Refining a nanobody against thiopurine S-methyltransferase

Our target was thiopurine S-methyltransferase from Xanthomonas euvesicatoria pv. vesicatoria: MDTNFWLERWQLGHTGFHQQEVLPLLQKHWHALDLPKEARVLVPLCGKTLDMHWLAAQGHRVLGVELSPLAVTQFFDEAGLQPQRHSSAAGEHFIAGPIEIICGDAFALDASALADCTAVYDRAALVALPAELRQHYLQTVYAPLPTHCHGLLITLEYPQAEKAGPPFSVDATHVHALFDSAWQVDQLEHRDILDQEPRFRDEGVTGLSTAVYRLQGR

The starting binder was this nanobody, numbered straight along its chain: EVQLVESGGGLVQPGGSLTLSCAASGFTFSFYPMAWYRQAPGKKRELVAGIFTSGVAFYMDSVKGRFTISRDNAKNSVYLQMNSLRAEDTAVYYCATQLYSSGSGLFGEDDLGLWGQGTLVTVSS

This is the structural model for those sequences.
């Protein structure tokens, strides 16, 4: 792993995606899943999200999956944590307390790594994928989850012709098309957020909404 | 020094084919996803195709079925095979790597990566 090169680029301010706070929509809607404290929560394409700390504070065990070695290293460093490390076919595992992150490609996940995750928090992951990869993503990330798994999915919606992506527009029709065969899908919230997203407005996007879905596996 | 060097651009007739290459050096290539972007005159730079370290590839709608991205980790190289070229494919093509991940796993123009200097593809009858 060539972490020195990427650390230098990271120090030049190439961290514009990182959230500075726990997502309010997570905090507002998570308890609708009615999970036991010790439920293990999968967070795909997790980056350095502070949301994993919030989920751990709710009593959950957290399994993140993140491709970037820099993001994983910085997640633990910024938290003041010294993770234990081991390798598997899925990638390098970093473990500190209730939080584990597999540094690896989400499309290379082994179903056995996901077998005890009874919840999934999907924010900034599904919407990061072009449409052609979404079915493969569900087969790799969602299909191995135990029966009766619960999920919180947060999406973006905008006129796709106005911005090619990424991130991509994933509206309710697409969510139902992807999930209905194996999941009950309930939209918990839908709201206009264009005024809070100058990057989208500056690119000429005329409308931007976020939606929150509760997923219940059959 | 870390570098991405594109090659293989040129002038080609509509319906023709080209293969672009990108040679990477100065970093551990096999650990990072790679992508091709393009910038037509007067347009914003746009994502064309990408490939994860697993070999999973994706394509934007404008090039699906005509372009193929591949990588060779032993040669530290990524390729773009372009078939059935059209006039609207005329652009400077850039190789890029994902420097950050905020959980997206994919390239956005503003999300920065290491970029090459580009190679010009002109499709003209």
């Amino acid at each position: 792993m060539d972490t020195n090169f990427w650390l230098e680029r990271w120090q030049l301010g190439h961290t514009g995606f990182h959230q500075q706070e726990v997502l309010p929509l997570l905090q507002k809607h998570w308890h609708a899943l009615d999970l036991p404290k010790e439920a293990r929560v999968l967070v795909p394409l997790c980056g350095k999200t502070l949301d994993m700390h919030w989920l751990a504070a709710q009593g959950h065990r957290v399994l993140g999956v993140e491709l970037s070695p820099l993001a994983v290293t910085q997640f633990f460093d910024e938290a003041g944590l010294q993770p234990q490390r081991h390798s598997s076919a899925a990638g390098e595992h970093f473990i500190a307390g209730p939080i584990e992150i597999i540094c690896g490609d989400a499309f290379a996940l082994d179903a056995s790594a996901l077998a005890d995750c009874t919840a999934v928090y999907d924010r900034a992951a599904l919407v990061a994928l072009p449409a052609e990869l979404r079915q493969h993503y569900l087969q790799t990330v969602y299909a191995p989850l135990p029966t009766h798994c619960h999920g919180l999915l947060i999406t973006l919606e905008y006129p796709q012709a106005e911005k090619a992506g990424p991130p991509f527009s994933v509206d309710a029709t697409h969510v139902h098309a992807l999930f209905d065969s194996a999941w009950q899908v309930d939209q918990l919230e839908h709201r206009d957020i264009l005024d809070q997203e100058p990057r989208f407005r500056d690119e000429g996007v005329t409308g931007l909404s976020t939606a929150v879905y509760r997923l219940q596996g059959r | 020094e870390v570098q991405l060097v594109e090659s293989g651009g040129g002038l080609v007739q509509p319906g023709g084919s080209l293969t672009l290459s990108c040679a990477a050096s100065g970093f551990t290539f096999s650990f990072y996803p790679m992508a091709w972007y393009r910038q037509a005159p007067g347009k914003k730079r746009e994502l064309v195709a990408g490939i994860f370290t697993s070999g999973v590839a994706f394509y934007m709608d404008s090039v699906k079925g005509r372009f193929t991205i591949s990588r060779d980790n032993a040669k530290n190289s990524v390729y773009l095979q372009m078939n059935s070229l059209r006039a609207e494919d005329t652009a400077v093509y850039y190789c890029a790597t994902q420097l950050y991940s905020s959980g997206s796993g994919l390239f956005g123009e503003d999300d920065l990566g290491l970029w090459g200097q580009g190679t010009l593809v002109t499709v003209s009858s």

Every structure and outcome here reflects a computer model's prediction, and none was measured at the bench.

The first round swapped G to F at position 105, in the binder's CDR3, and it underperformed the starting design in silico. The glycine had only grazed the target's A128. With a large aromatic ring in its place, the nanobody could not be positioned reliably, so there were no trustworthy new contacts to explain the result. The swap was dropped.

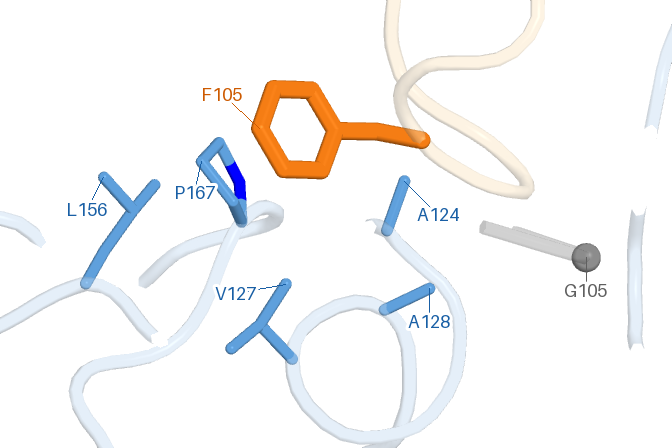
G to F at position 105, with the old binder laid onto the new pose, the old side chain gray, the new one orange, and target residues including A128 and P167 blue. Only one of the repeated predictions is pictured each time, with dashes for its possible hydrogen bonds; the description keeps to bonds found in a majority of the models.

Round two combined T to I at position 53, in CDR2, with L to K at position 99, in CDR3. In silico, the pair underperformed the start. T53 had lightly touched the target's L67 and D105, and L99 had rested against its W6. Afterwards, no dependable pose emerged. Putting a charge where leucine had met an aromatic ring may have been costly, but either swap could have been responsible, and neither was kept.

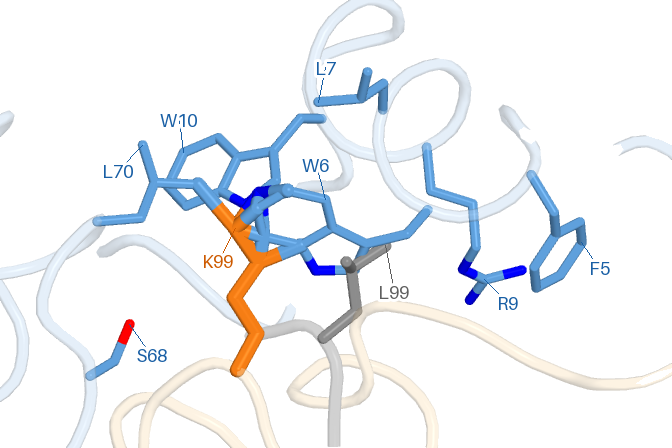
L to K at position 99, with target residues including W6, S68 and L70.

Next came Y to F at position 32, in CDR1, which probably underperformed in silico. Removing the hydroxyl left the ring against the target's P69 and let it meet W6 too. The binder's F27 and T28 also reached the target's M1, and its K44 reached E203. Those gains did not explain the likely setback, and the tyrosine stayed.

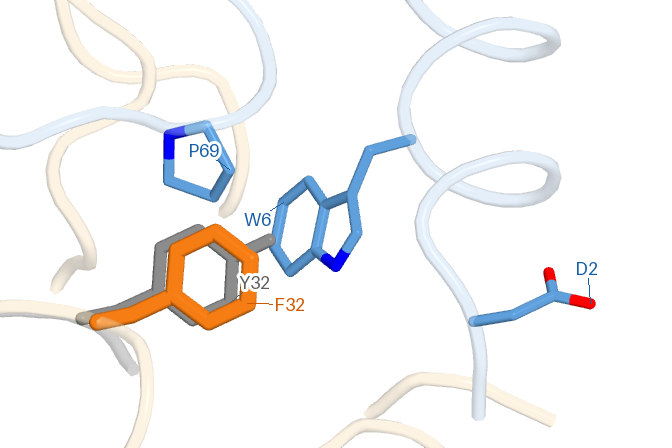
Y to F at position 32, beside the target's D2, W6 and P69.

In round four, F to E at position 31, also in CDR1, came out about level with the start. The phenylalanine had lacked a steady partner, whereas the glutamate lay against the target's P69 in a shifted pose. The binder's V2 gained a backbone hydrogen bond to the target's D2, but its E1 brought a negative charge up against that same aspartate. Perhaps these effects cancelled. The swap was not adopted.

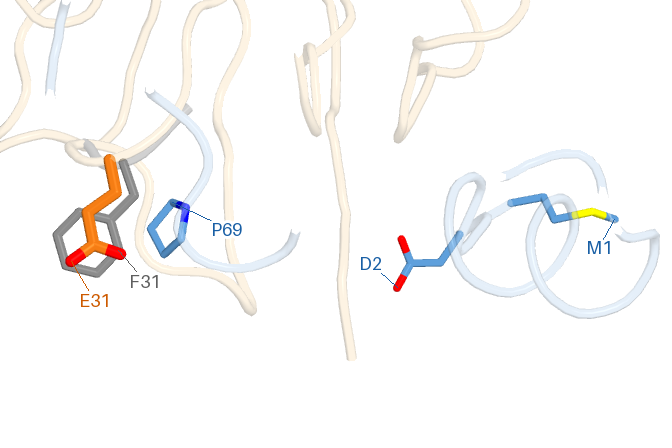
F to E at position 31, with the target's M1, D2 and P69.

Round five took us to CDR2, where F to K at position 52 underperformed by a wide margin in silico. The ring had nestled against the target's L67, D105 and F107, and the lysine version had no convincing placement. You might expect lysine to pair with the aspartate, but the leucine and phenylalanine around it probably called for a broad nonpolar surface. The start remained the best design so far.

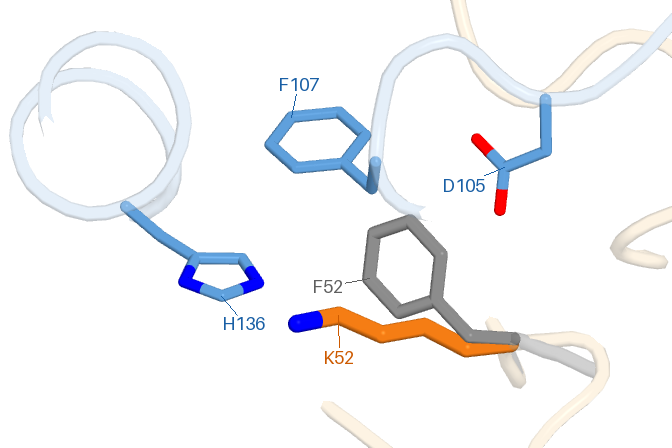
F to K at position 52 near the target's D105, F107 and H136, with the old binder laid onto the new pose.

Round six made two CDR3 swaps, Y to D at position 100 and G to S at position 103, and the result underperformed in silico. Y100 had leaned on the target's W10, while G103 had brushed A124. In the altered pose, D100 sat against the target's L70, S103 had no stable partner, and the binder's S102 met K48. A carboxylate beside leucine seemed a poor match, though its effect was not isolated. Both swaps were discarded.

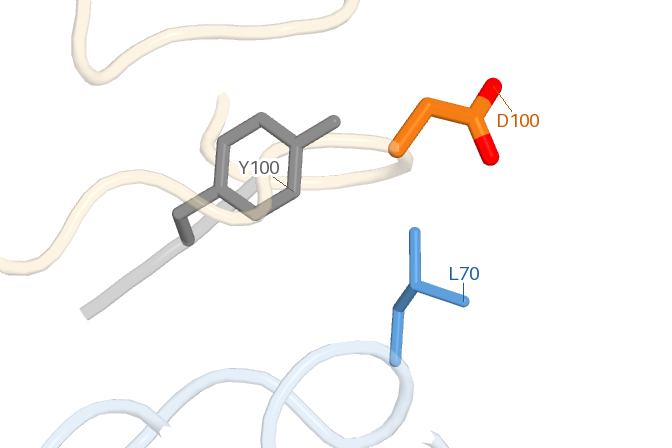
Y to D at position 100 beside the target's L70, with the old binder overlaid on the new pose.

With F to H at position 27, in CDR1, round seven slightly outperformed the start in silico. The phenylalanine had contacted the target's W6, while the more polar histidine made no lasting contact. The binder shifted, however, and its Y100 settled against the target's L70. The small gain may therefore have come from repositioning. This became the best design so far.

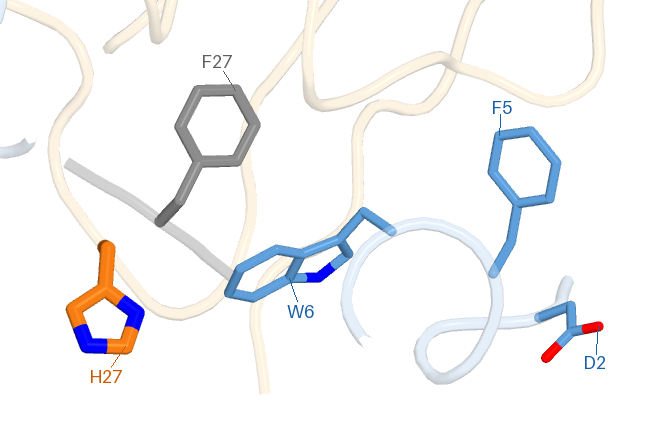
F to H at position 27, with the target's D2, F5 and W6.

On that background, round eight tried Y to K at position 59, in CDR2, and S to M at position 104, in CDR3. Together they outperformed the best design so far in silico. Y59 had made a backbone hydrogen bond to the target's E132, which K59 only skimmed. S104 had lain against the target's F17, while M104 just reached P167. These lighter contacts offered no clear explanation, and neither swap could be credited alone. Both were carried forward.

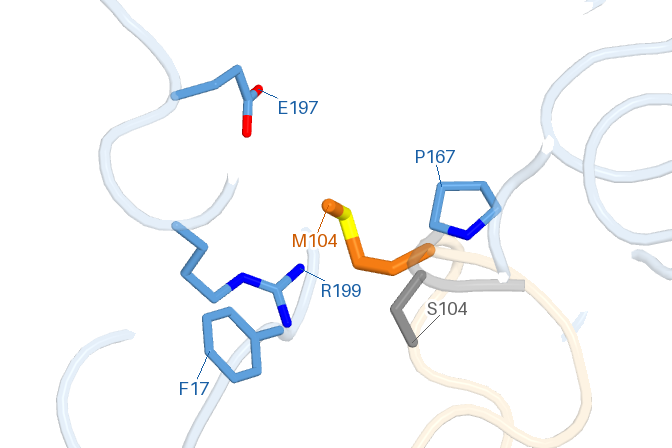
S to M at position 104, with the target's F17, P167, E197 and R199.

Round nine, Q to T at position 98 in CDR3, made no appreciable difference in silico. The shorter side chain traded a glancing contact with the target's L67 for one with S68. As the pose moved, the binder's framework residues K44 and R45 found new contacts, but its L99 lost a backbone hydrogen bond to the target's S68. It looked like an even exchange, and glutamine stayed.

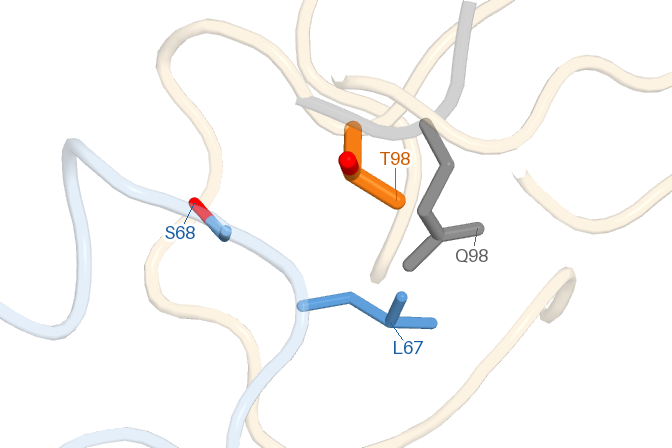
Q to T at position 98, next to the target's L67 and S68.

One residue along, round ten swapped L to A at position 99 and underperformed in silico. The backbone hydrogen bond to the target's S68 disappeared, and alanine hardly reached L70. The binder moved, its P33 left the target's L67, and its K44 gained a salt bridge to E203 while nearing the like-charged K163. Alanine has the same backbone, so I would infer that leucine's side chain had helped hold the loop in place. Leucine was retained.

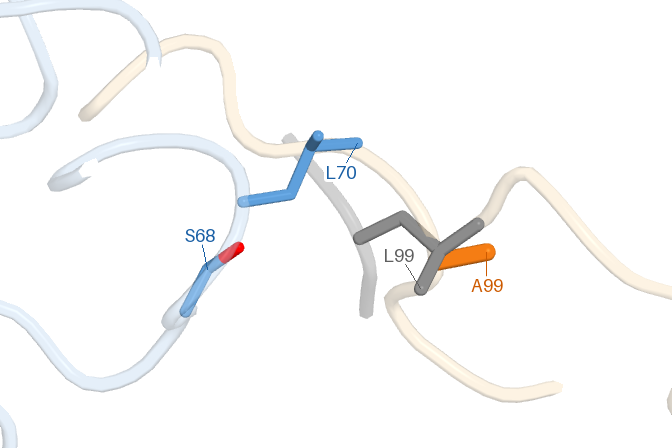
L to A at position 99, with the target's S68 and L70.

Round eleven paired F to Y at position 52 with T to D at position 53, and this CDR2 variant underperformed heavily in silico. Although the pose changed, tyrosine kept the ring's contacts with the target's L67, D105 and F107. T53, however, had been hydrogen bonding to D105 through both backbone and side chain, and its replacement put one negative charge beside another. Repulsion was a plausible cause, though the added hydroxyl could have contributed. Neither swap survived.

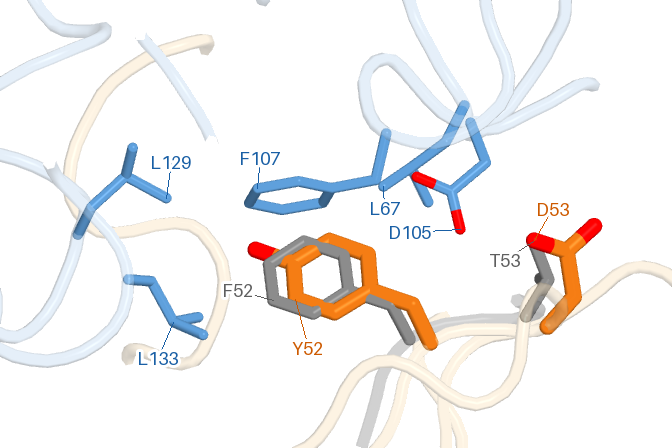
F to Y at position 52 and T to D at position 53, with target residues including L67, D105 and F107.

For round twelve, the swaps were G to I at position 105 and L to W at position 106, both in CDR3. They underperformed in silico. Where glycine had grazed the target's A128, isoleucine met P166 and P167. Tryptophan kept leucine's contacts with the target's L45, L67 and A128 and added A125 and L129. But the binder shifted, and its framework L47 came away from P166. The combined bulk may have been too much for this site, and the pair was set aside.

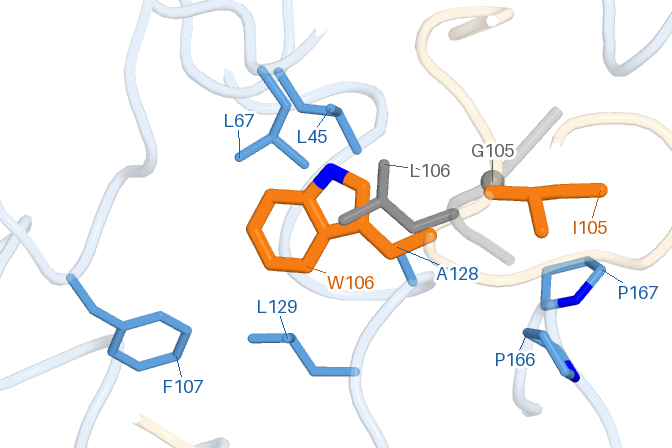
G to I at position 105 and L to W at position 106, with target residues including L45, L67, A128, P166 and P167.

Round thirteen revisited G to F at position 105, which far outperformed the best design so far in silico. In place of glycine's faint touch on the target's A128, the ring lay against P167 and R199, both good partners for a flat aromatic face. Meanwhile, the binder's M104 gained the target's A124 and V127, and its D111 formed a salt bridge with R199. Remember that this very swap had underperformed in round one. The binder now carried H27, K59 and M104, and some part of that background presumably let the ring fit. F105 was kept.

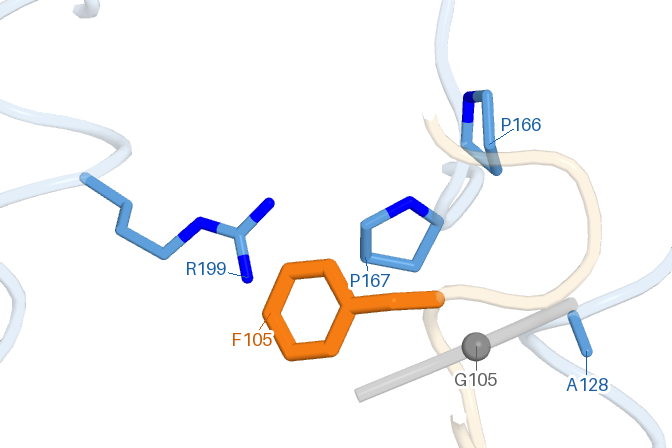
G to F at position 105, with the target's A128, P166, P167 and R199.

At the same site, round fourteen tried F to E at position 105, and it underperformed in silico. Glutamate still touched the target's P167 and even formed a salt bridge with R199. Yet despite other new contacts, the binder's T53 lost its hydrogen bonds to the target's D105, and its Y100 left L70. Charge pairing apparently could not replace the ring and the arrangement it supported, so phenylalanine remained.

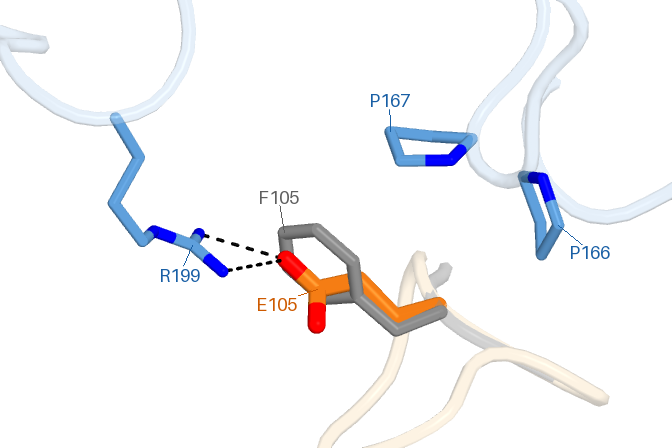
F to E at position 105, beside the target's P166, P167 and R199.

In round fifteen, S to G at position 101 and M to S at position 104, both in CDR3, together underperformed in silico. S101's hydrogen bond to the target's E66 gave way to faint contacts. Methionine had spanned the target's nonpolar A124, V127, L156 and P167, whereas serine scarcely reached A124. The pose also changed, taking the binder's L106 off the target's L45. Either shortened side chain could have mattered, and both swaps were rejected.

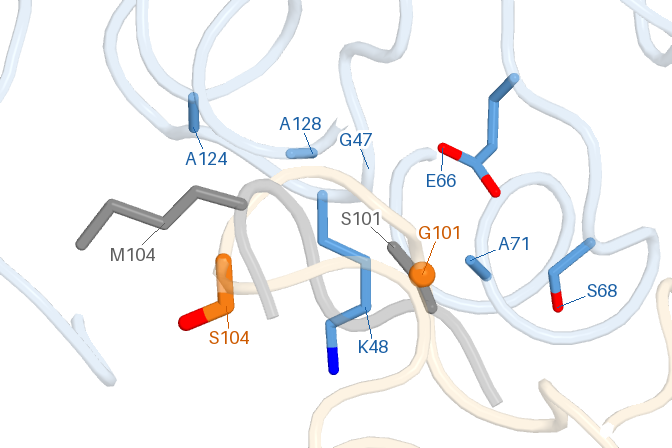
S to G at position 101 and M to S at position 104, with target residues including E66, S68 and A124.

Round sixteen swapped F to N at position 58, in CDR2, and the design underperformed severely in silico. The ring had covered the target's P130, E132 and L133, and with asparagine there was no reliable pose. A small polar amide probably could not stand in for the ring against proline and leucine. F58 stayed.

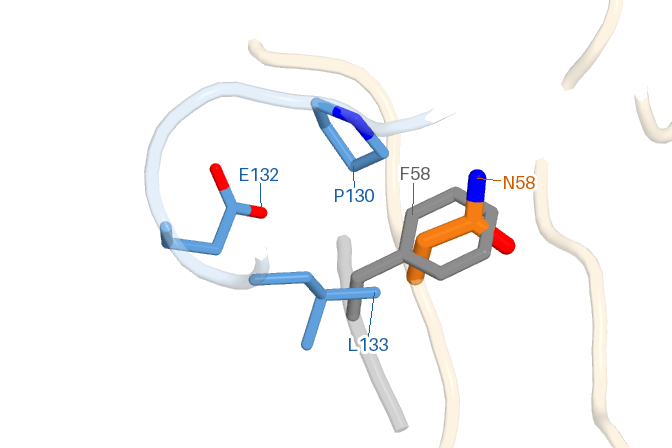
F to N at position 58, with the target's P130, E132 and L133.

The best design overall was therefore the one from round thirteen. It carried F to H at position 27, Y to K at position 59, S to M at position 104 and G to F at position 105, and it far outperformed the start in silico, with a confidently predicted interface.

Its sequence was: EVQLVESGGGLVQPGGSLTLSCAASGHTFSFYPMAWYRQAPGKKRELVAGIFTSGVAFKMDSVKGRFTISRDNAKNSVYLQMNSLRAEDTAVYYCATQLYSSGMFLFGEDDLGLWGQGTLVTVSS

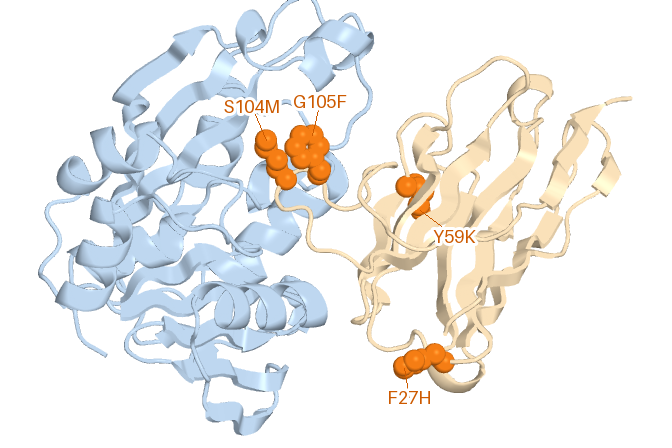
The whole final complex, with the target pale blue, the binder pale orange, and side chains that differ from the start as orange spheres.

So what did this target want from a binder? The predictions favored an interface carried by CDR2 and CDR3. In CDR2, that meant phenylalanine at position 52 against the target's D105 and F107, another at 58 against P130, E132 and L133, and small hydroxyl side chains at 53 and 54 hydrogen bonding to D105.

In CDR3, they favored leucine at 99, its backbone bonded to the target's S68, tyrosine at 100 against L70, and serine at 101 bonded to E66. Then came a nonpolar run: methionine at 104 on the target's patch around V127, phenylalanine at 105 against P167 and R199, and leucine at 106 against L45 and L67. The binder's D111 added a salt bridge to R199. Several of these preferences rested only on paired swaps or modelled contacts, and the ring at 105 helped only after other changes were in place.

The predictions argued against trading the rings at 52, 58 or 105 for polar or charged side chains, placing an acid beside the target's D105, trimming the CDR3 side chains at 99 or at 101 and 104, and enlarging 105 and 106 together. They favored side chains that suited the pose as a whole, and extra contacts alone were not enough.